Designing a minibinder against a siderophore-interacting protein

A tryptophan sits on a loop of this target, right beside a tyrosine, offering a broad aromatic face for a partner to lean on. Just before the pair runs a strand bearing lysines, and nearby helices present leucines and alanines. The target is a siderophore-interacting protein C-terminal domain-containing protein from Herbaspirillum sp. CAH-3, and the binder is a 73-residue minibinder with three helices and a long acidic loop.

Target sequence: MSFMGPRGSLEVNRLQQPQLFGDETCLGLAAALVQAQPHAGAALIFEVDDIAQTSQVLQALGLRDAMVVRRLSGDVHLAQVSEAILRAALPDTDFILVGRAAAIQAIKRRLNGAGVSNRSIKAKAYWAAGKRGLD

Starting binder: MEEEAKRIFKYTKELVSKGMRPDLLAQAGEAEAKIFLEDDDDDDDDFEVDEKALEAVAKAYEEVLKEARKRRQ

Here is the predicted structure of the unmutated complex.
């Protein structure tokens, strides 16, 4: 055990092949993952409203290799995201899915369809934009 | 809810754009990671929005921002 924090802490330094999908709410989490294991080569993918602003933040955080896609109507950007995640996936990949509920659900469904166990997926839905039916 | 997500990004941009330290943002991210795991969730498919988690994350970012502002005074 390389980290002896409180019970229930995320043990980021145990993740061998972390893949993070998130949005503007989790840029700090992404920085923490990379800082804890700079040699692990964490794969970072973000769906965002403003690519330029987000990329400037990521560059300042030292995370310029992250994949950044713009949220699109009808969630059509998620096919590209899911494909990128599956292409990079390894048998020991831990998937961390954070942010918008509908995006997390779509990505988790694609991972399960490709045979990824729910035990390899950690997900937390922070918000839901399309719940009102008004885009 | 959407407002809290936007608030977190606003805090993130402020921490970065005012020459504040990216390591302070990683500190907020460590708190976010604790909240993520602390909720050891076996309900695996409802994708219910966790309003308490988002509020806790926003508070962690706000606390980091307050510390950063104090050092810049």
């Amino acid at each position: 055990m390389s980290f002896m924090g409180p019970r229930g802490s995320l043990e980021v330094n145990r993740l061998q092949q972390p893949q993070l999908f998130g949005d503007e709410t989790c840029l700090g989490l992404a920085a923490a993952l990379v800082q804890a294991q700079p040699h692990a080569g964490a794969a970072l993918i973000f769906e965002v409203d403003d690519i330029a602003q987000t990329s400037q933040v990521l560059q300042a955080l030292g995370l310029r290799d992250a994949m950044v896609v713009r949220r699109l109507s009808g969630d059509v950007h998620l096919a590209q995201v899911s494909e990128a995640i599956l292409r990079a996936a390894l048998p020991d990949t831990d998937f961390i899915l954070v942010g918008r509920a509908a995006a997390i659900q779509a990505i988790k469904r694609r991972l399960n369809g490709a045979g990824v166990s729910n035990r390899s997926i950690k997900a937390k839905a922070y918000w839901a934009a399309g719940k009102r039916g008004l885009d | 809810m959407e407002e809290e997500a936007k608030r977190i990004f606003k805090y993130t941009k402020e921490l970065v754009s005012k020459g504040m330290r990216p390591d302070l943002l990683a500190q907020a991210g460590e708190a976010e990671a604790k909240i993520f795991l602390e909720d050891d969730d076996d309900d695996d498919d409802d994708f219910e929005v966790d309003e308490k988690a988002l509020e806790a994350v926003a508070k962690a970012y706000e606390e980091v921002l307050k510390e950063a502002r104090k050092r810049r005074q």

All structures and changes in binding here come from prediction, not measurement. A script chooses the replacements, and each variant is built on the running best and compared with it.

The first variant, R21P/F36L, is computed to be favorable. Both positions lie in the binder's second helix, and position 21 has no lasting contact with the target before or after. Binder Phe36 rests against the target's Ile96, Val98 and Lys122 through Lys124. The smaller Leu36 gives up Ile96 and Ala123 but adds a backbone hydrogen bond to Lys122. Leucine may let the helix settle closer to the strand, and proline often suits the start of a helix, so either could contribute. Both are carried forward.

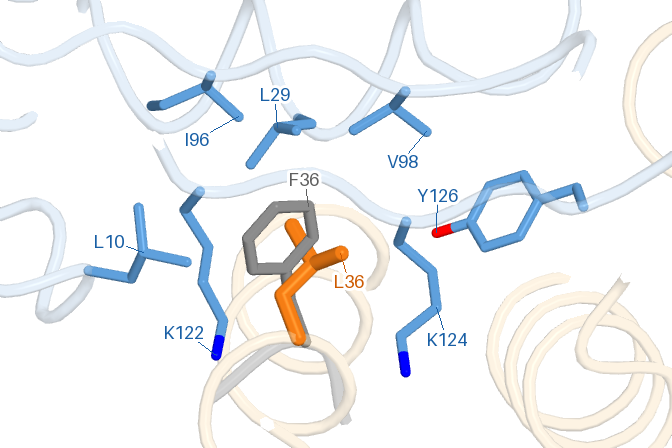
F36L, with the old side chain in gray, the new one in orange, and target residues including Val98, Lys122 and Lys124 in blue. Here and below, any dashes link polar atoms that lie close in one sampled model; a bond that most other predictions lack is treated as absent in the text.

E2R is predicted to be harmless, with no real gain. Near the binder's amino terminus, arginine lies against target Trp127 just as glutamate does, which suggests that the sign of the charge matters little here. The running best keeps Glu2.

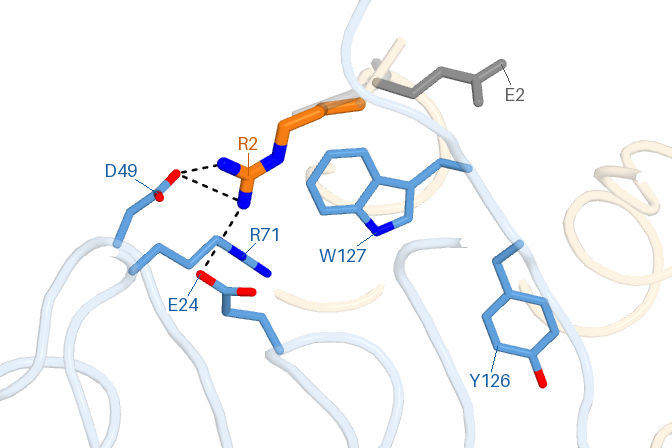
E2R beside target Glu24, Tyr126 and Trp127.

F9D/D44L is predicted to be very harmful. In the running best, Phe9 on the first helix contacts target Glu24, Leu27 and Gln53, while Asp44 in the binder's acidic loop has no regular partner. The variant cannot be placed reliably on the target, so its contacts are unknown. Trading a phenyl ring for a carboxylate next to a leucine and a glutamate is a plausible cause, although D44L may share the blame.

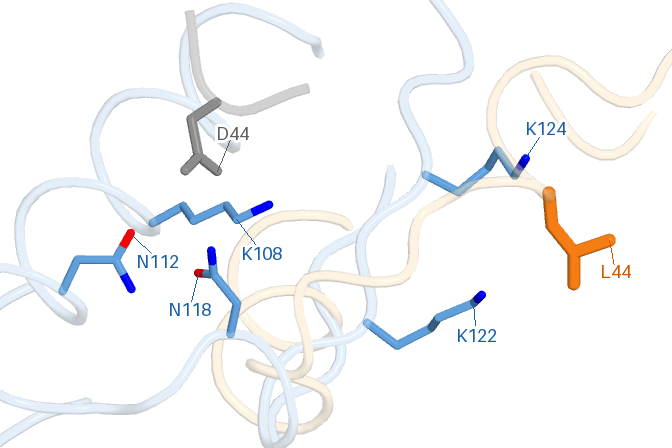
D44L, overlaid on the earlier design's pose, with target Lys108, Lys122 and Lys124.

With E2S, the design is expected to be a stronger binder. Ser2 only grazes target Trp127, and farther along the binder, Asp46 picks up a contact with target Ala123. Since serine does better than either glutamate or arginine, a long charged side chain here may cost more than its contact returns, though the contacts alone do not settle this. Ser2 joins the running best.

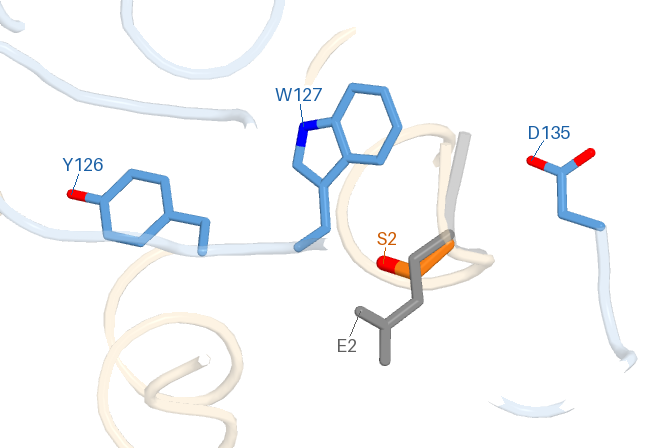
E2S near target Tyr126, Trp127 and Asp135.

K13N/E32L is computed to be strongly unfavorable. Lys13 on the binder's first helix hydrogen bonds to target Gln53, which the shorter asparagine hardly reaches. On the second helix, Leu32 keeps the contacts that Glu32 has with target Cys26, Leu29 and Tyr126, but it cannot hydrogen bond to the tyrosine. The lost polar bonds probably explain the drop, in unknown proportions.

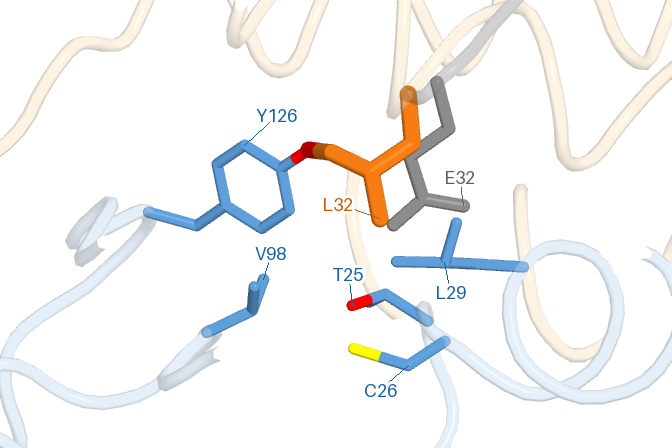
E32L among target Cys26, Leu29 and Tyr126.

V16A/V49P is predicted to be helpful. In the binder's first helix, Ala16 loses valine's contact with target Leu61 and only brushes Val57 and Ala60. In the long loop, Pro49 lies against target Trp127 and Ala128, as valine did, and binder Leu36 gains a contact with target Tyr126. Proline restricts the backbone and may hold the loop in a suitable shape, but its effect cannot be separated from the alanine's. Both replacements stay.

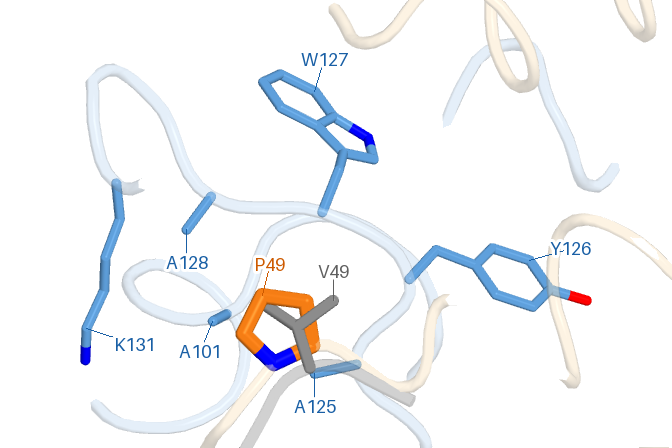
V49P alongside target Tyr126, Trp127 and Ala128.

The K13Y/D39E variant is expected to be a weaker binder. Tyr13 spreads over target Gln53, Gln56 and Val57, and hydrogen bonds to Gln56 instead of Gln53. In the binder's loop, Asp39 has a backbone hydrogen bond to target Lys122 and a salt bridge with Lys124, whereas Glu39 retains only a glancing contact with Lys124. Binder Phe47 also loses target Lys108. The tyrosine's wider coverage apparently does not make up for what the pair gives away.

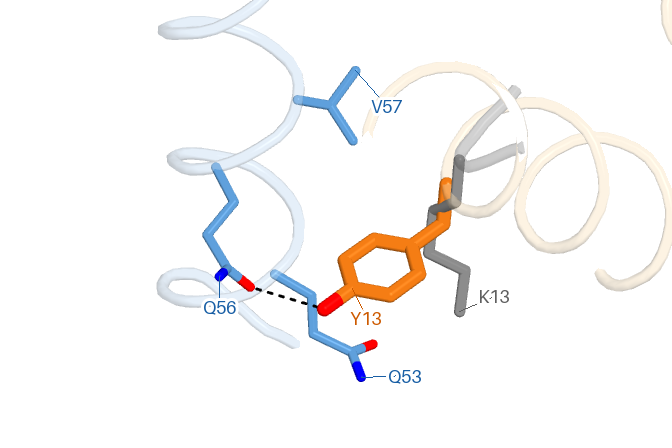
K13Y with target Gln53, Gln56 and Val57.

L25F on its own is computed to be unfavorable. Leu25, in the binder's second helix, fits against target Gly28 and Leu61, while phenylalanine keeps only Leu61. Glycine leaves a shallow hollow on a helix surface, and a branched leucine probably fits it better than a rigid ring. Contacts gained elsewhere do not rescue the variant.

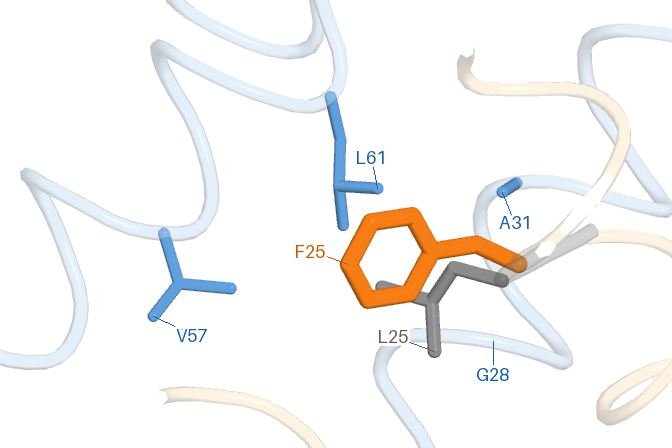
L25F near target Gly28, Ala31 and Leu61.

For E30L/D45H, the predicted effect is very harmful. Glu30 in the binder's second helix only skims target Ala32, and Asp45 in its loop only skims target Gln105, yet the variant has no dependable bound arrangement. Such light contacts do not explain so large a loss. Removing the acidic groups might disturb the binder itself or weaken its attraction to the target's lysines.

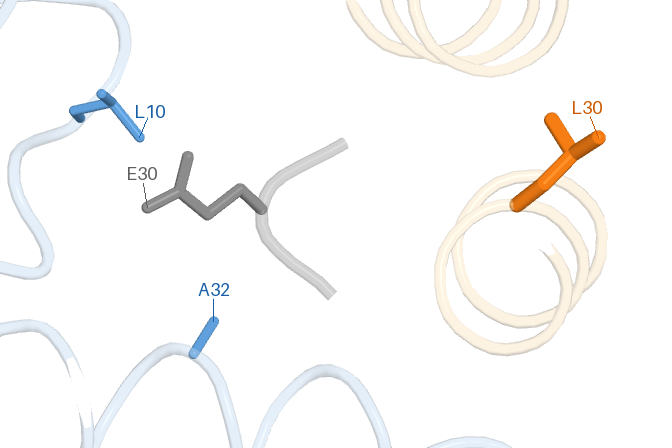
E30L, overlaid on the earlier design's pose, with target Leu10 and Ala32.

D39S is predicted to be helpful. The binder's loop gives up aspartate's salt bridge with target Lys124 and its backbone hydrogen bond to Lys122, and serine simply rests against Lys124. Binder Ala16 also gains a contact with target Val57. This salt bridge therefore looks dispensable, and its loss alone is unlikely to explain K13Y/D39E. A small neutral residue may ease the crowding of negative charge in the loop, which glutamate would not do. Ser39 is carried forward.

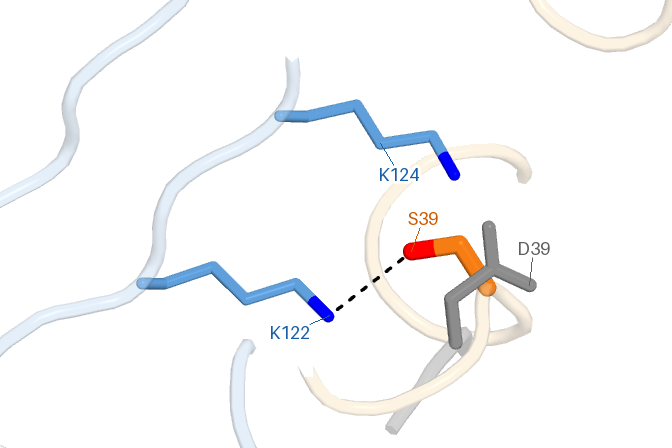
D39S beside target Lys122 and Lys124.

F9L/L37M/D42E/D50Q is expected to be a much weaker binder. On the first helix, Leu9 keeps target Glu24 but loses the ring's reach to Leu27 and Gln53. On the second, position 37 moves from target Glu11 to Ser9 and Leu10. In the loop, Glu42 loses aspartate's backbone hydrogen bond to target Lys108 and its contact with Ala123. Gln50 keeps the backbone pairing with target Ala125 but, being neutral, forfeits the salt bridge with Lys124. Any of these could matter, and this is another large drop involving binder Phe9.

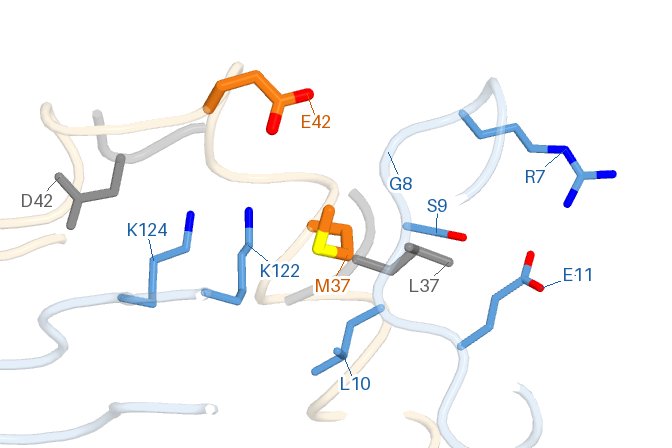
L37M and D42E with target Ser9, Leu10, Glu11, Lys122 and Lys124.

K18F/P22A/E30K/D40E is computed to be favorable. On the binder's second helix, Lys30 exchanges glutamate's faint contact with target Ala32 for a hydrogen bond to Gln35, and Ala22 comes just within reach of target Ala31, Gln35 and Leu61, where proline had no consistent contact. Binder Asp23 now hydrogen bonds to target Gln35 too, and binder Pro21 meets target Ala60. In the loops, position 18 stays clear of the interface, and position 40 shifts a marginal contact from target Lys122 to Lys124. Better engagement of Gln35 is a likely reason, though no replacement is tested alone. All four enter the running best.

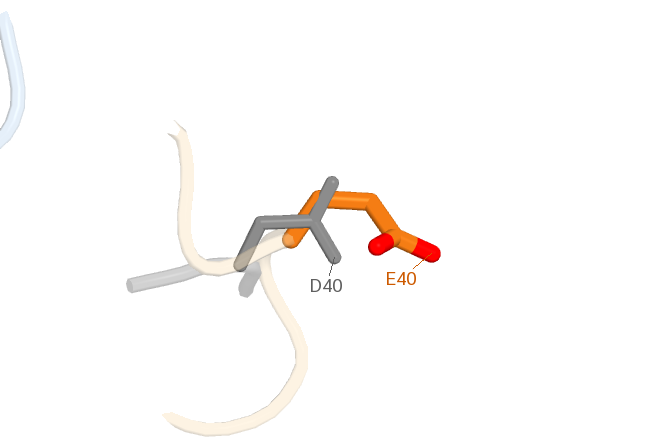
D40E, with no target residue close enough to be drawn.

E32K/E38S is predicted to be harmful. Both sit in the binder's second helix, where position 38 has no stable partner either way. Lys32 forms hydrogen bonds to target Thr25 and lies against Leu29 and Tyr126, but glutamate's hydrogen bond to Tyr126 is gone. Binder Leu36 also loses its bond to target Lys122 and its contact with Tyr126. Together with K13N/E32L, this suggests that the tyrosine prefers a carboxylate partner.

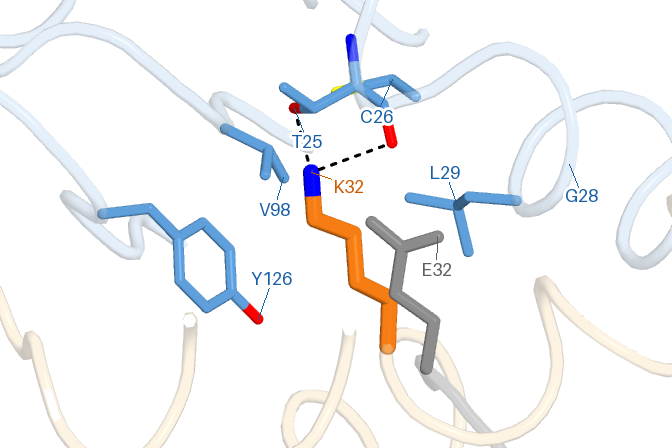
E32K among target Thr25, Leu29 and Tyr126.

S2D/A22Y is computed to be neutral. Asp2 restores a fuller contact with target Trp127. On the second helix, Tyr22 presses against target Ala31, Gln35 and Leu61, which alanine only approaches, and hydrogen bonds to the Gln35 backbone. However, binder Asp23 loses its own bond to that glutamine, and binder Ala26 loses target Ala32. Gains and losses may cancel, and the running best is unchanged.

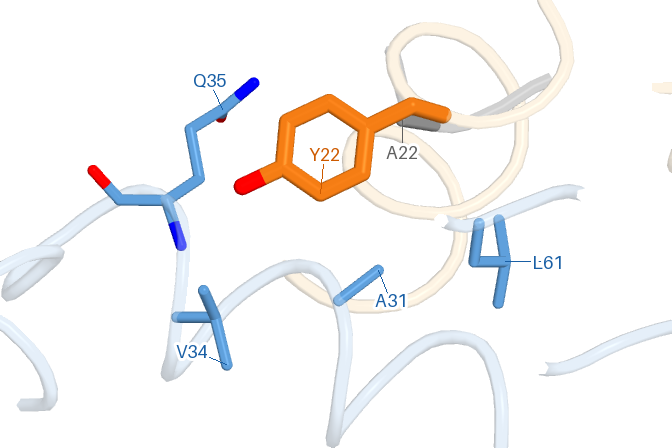
A22Y with target Ala31, Gln35 and Leu61.

A33T/E48W/L54P/V57L is computed to be highly unfavorable. Position 33 on the second helix moves from target Leu10 to Val12, and Trp48 in the loop remains as marginal to target Ala125 as glutamate was. On the third helix, positions 54 and 57 both still contact target Tyr126. Elsewhere the binder gains some contacts and loses others, including the bond from its Asp23 to target Gln35. These shifts do not clearly explain the size of the drop. Pro54 is a suspect, because proline lacks the backbone hydrogen that a helix uses for bonding.

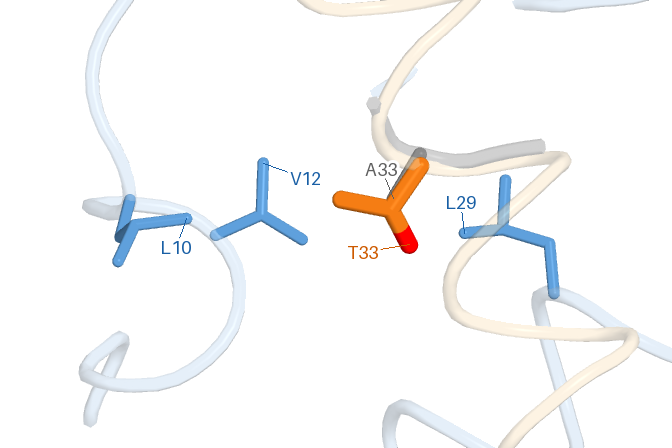
A33T near target Leu10, Val12 and Leu29.

With M1Y/D50I, the design is expected to be a far weaker binder. At the amino terminus, Tyr1 contacts target Glu24 and Trp127, as methionine does. In the loop, Ile50 lies against target Ala125 and Tyr126 but loses both aspartate's salt bridge with Lys124 and its backbone pairing with Ala125. Binder Leu36 loses its bond to target Lys122 as well. Position 50 is the likelier cause, consistent with the drop in the variant containing D50Q.

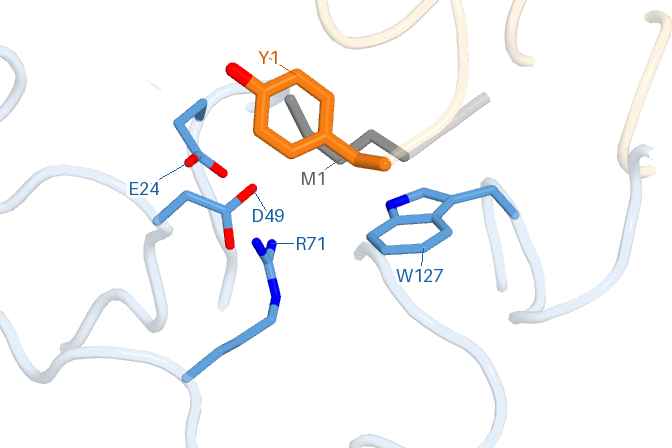
M1Y beside target Glu24, Arg71 and Trp127.

The overall best is the design reached with K18F/P22A/E30K/D40E, which also carries R21P/F36L, E2S, V16A/V49P and D39S. It is expected to be a far stronger binder than the starting design, and its interface is modelled with confidence.

Final binder: MSEEAKRIFKYTKELASFGMPADLLAQAGKAEAKILLESEDDDDDDFEPDEKALEAVAKAYEEVLKEARKRRQ

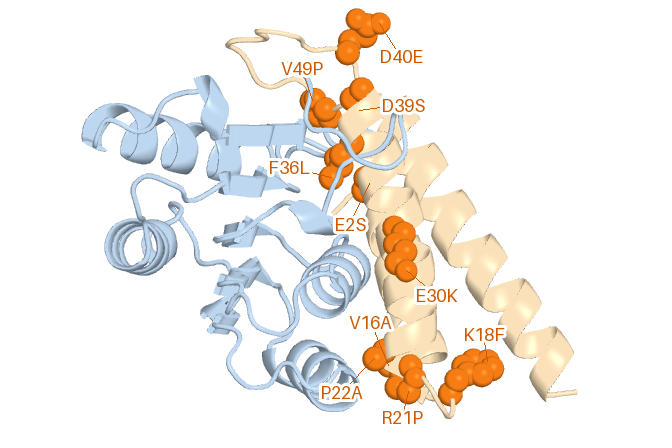
The whole final complex, with the target in pale blue, the binder in pale orange, and side chains that differ from the start as orange spheres.

On the target's helices, the predictions favor hydrophobic side chains of matching shape: an aromatic Phe9 against target Leu27 and its neighbors, and leucine rather than phenylalanine at binder position 25, over target Gly28 and Leu61. Around these they favor hydrogen bond partners, with binder Lys13 serving target Gln53, and binder Asp23 and Lys30 serving target Gln35. At the aromatic loop, target Tyr126 takes a hydrogen bond from binder Glu32 and nonpolar contacts from binder Leu36, Leu54 and Val57, while binder Met1 and Pro49 meet target Trp127. Along the strand, the favored anchors are binder Asp50, bonded to target Lys124 and Ala125, and the backbone of binder Leu36, bonded to target Lys122. Nearby, the ring of binder Phe47 covers target Ile104 and Lys108.

The clearest predicted preferences, each tested alone, are serine at binder positions 2 and 39 and leucine at 25. The grouped replacements argue less directly against removing the binder's ring at 9 or its carboxylates at 32 and 50, against proline within its third helix, and against the E30L/D45H pair. Extra bulk is no shortcut either, since the variants with tyrosine at 13 or 22 touch more of the target at those positions without any predicted gain in binding.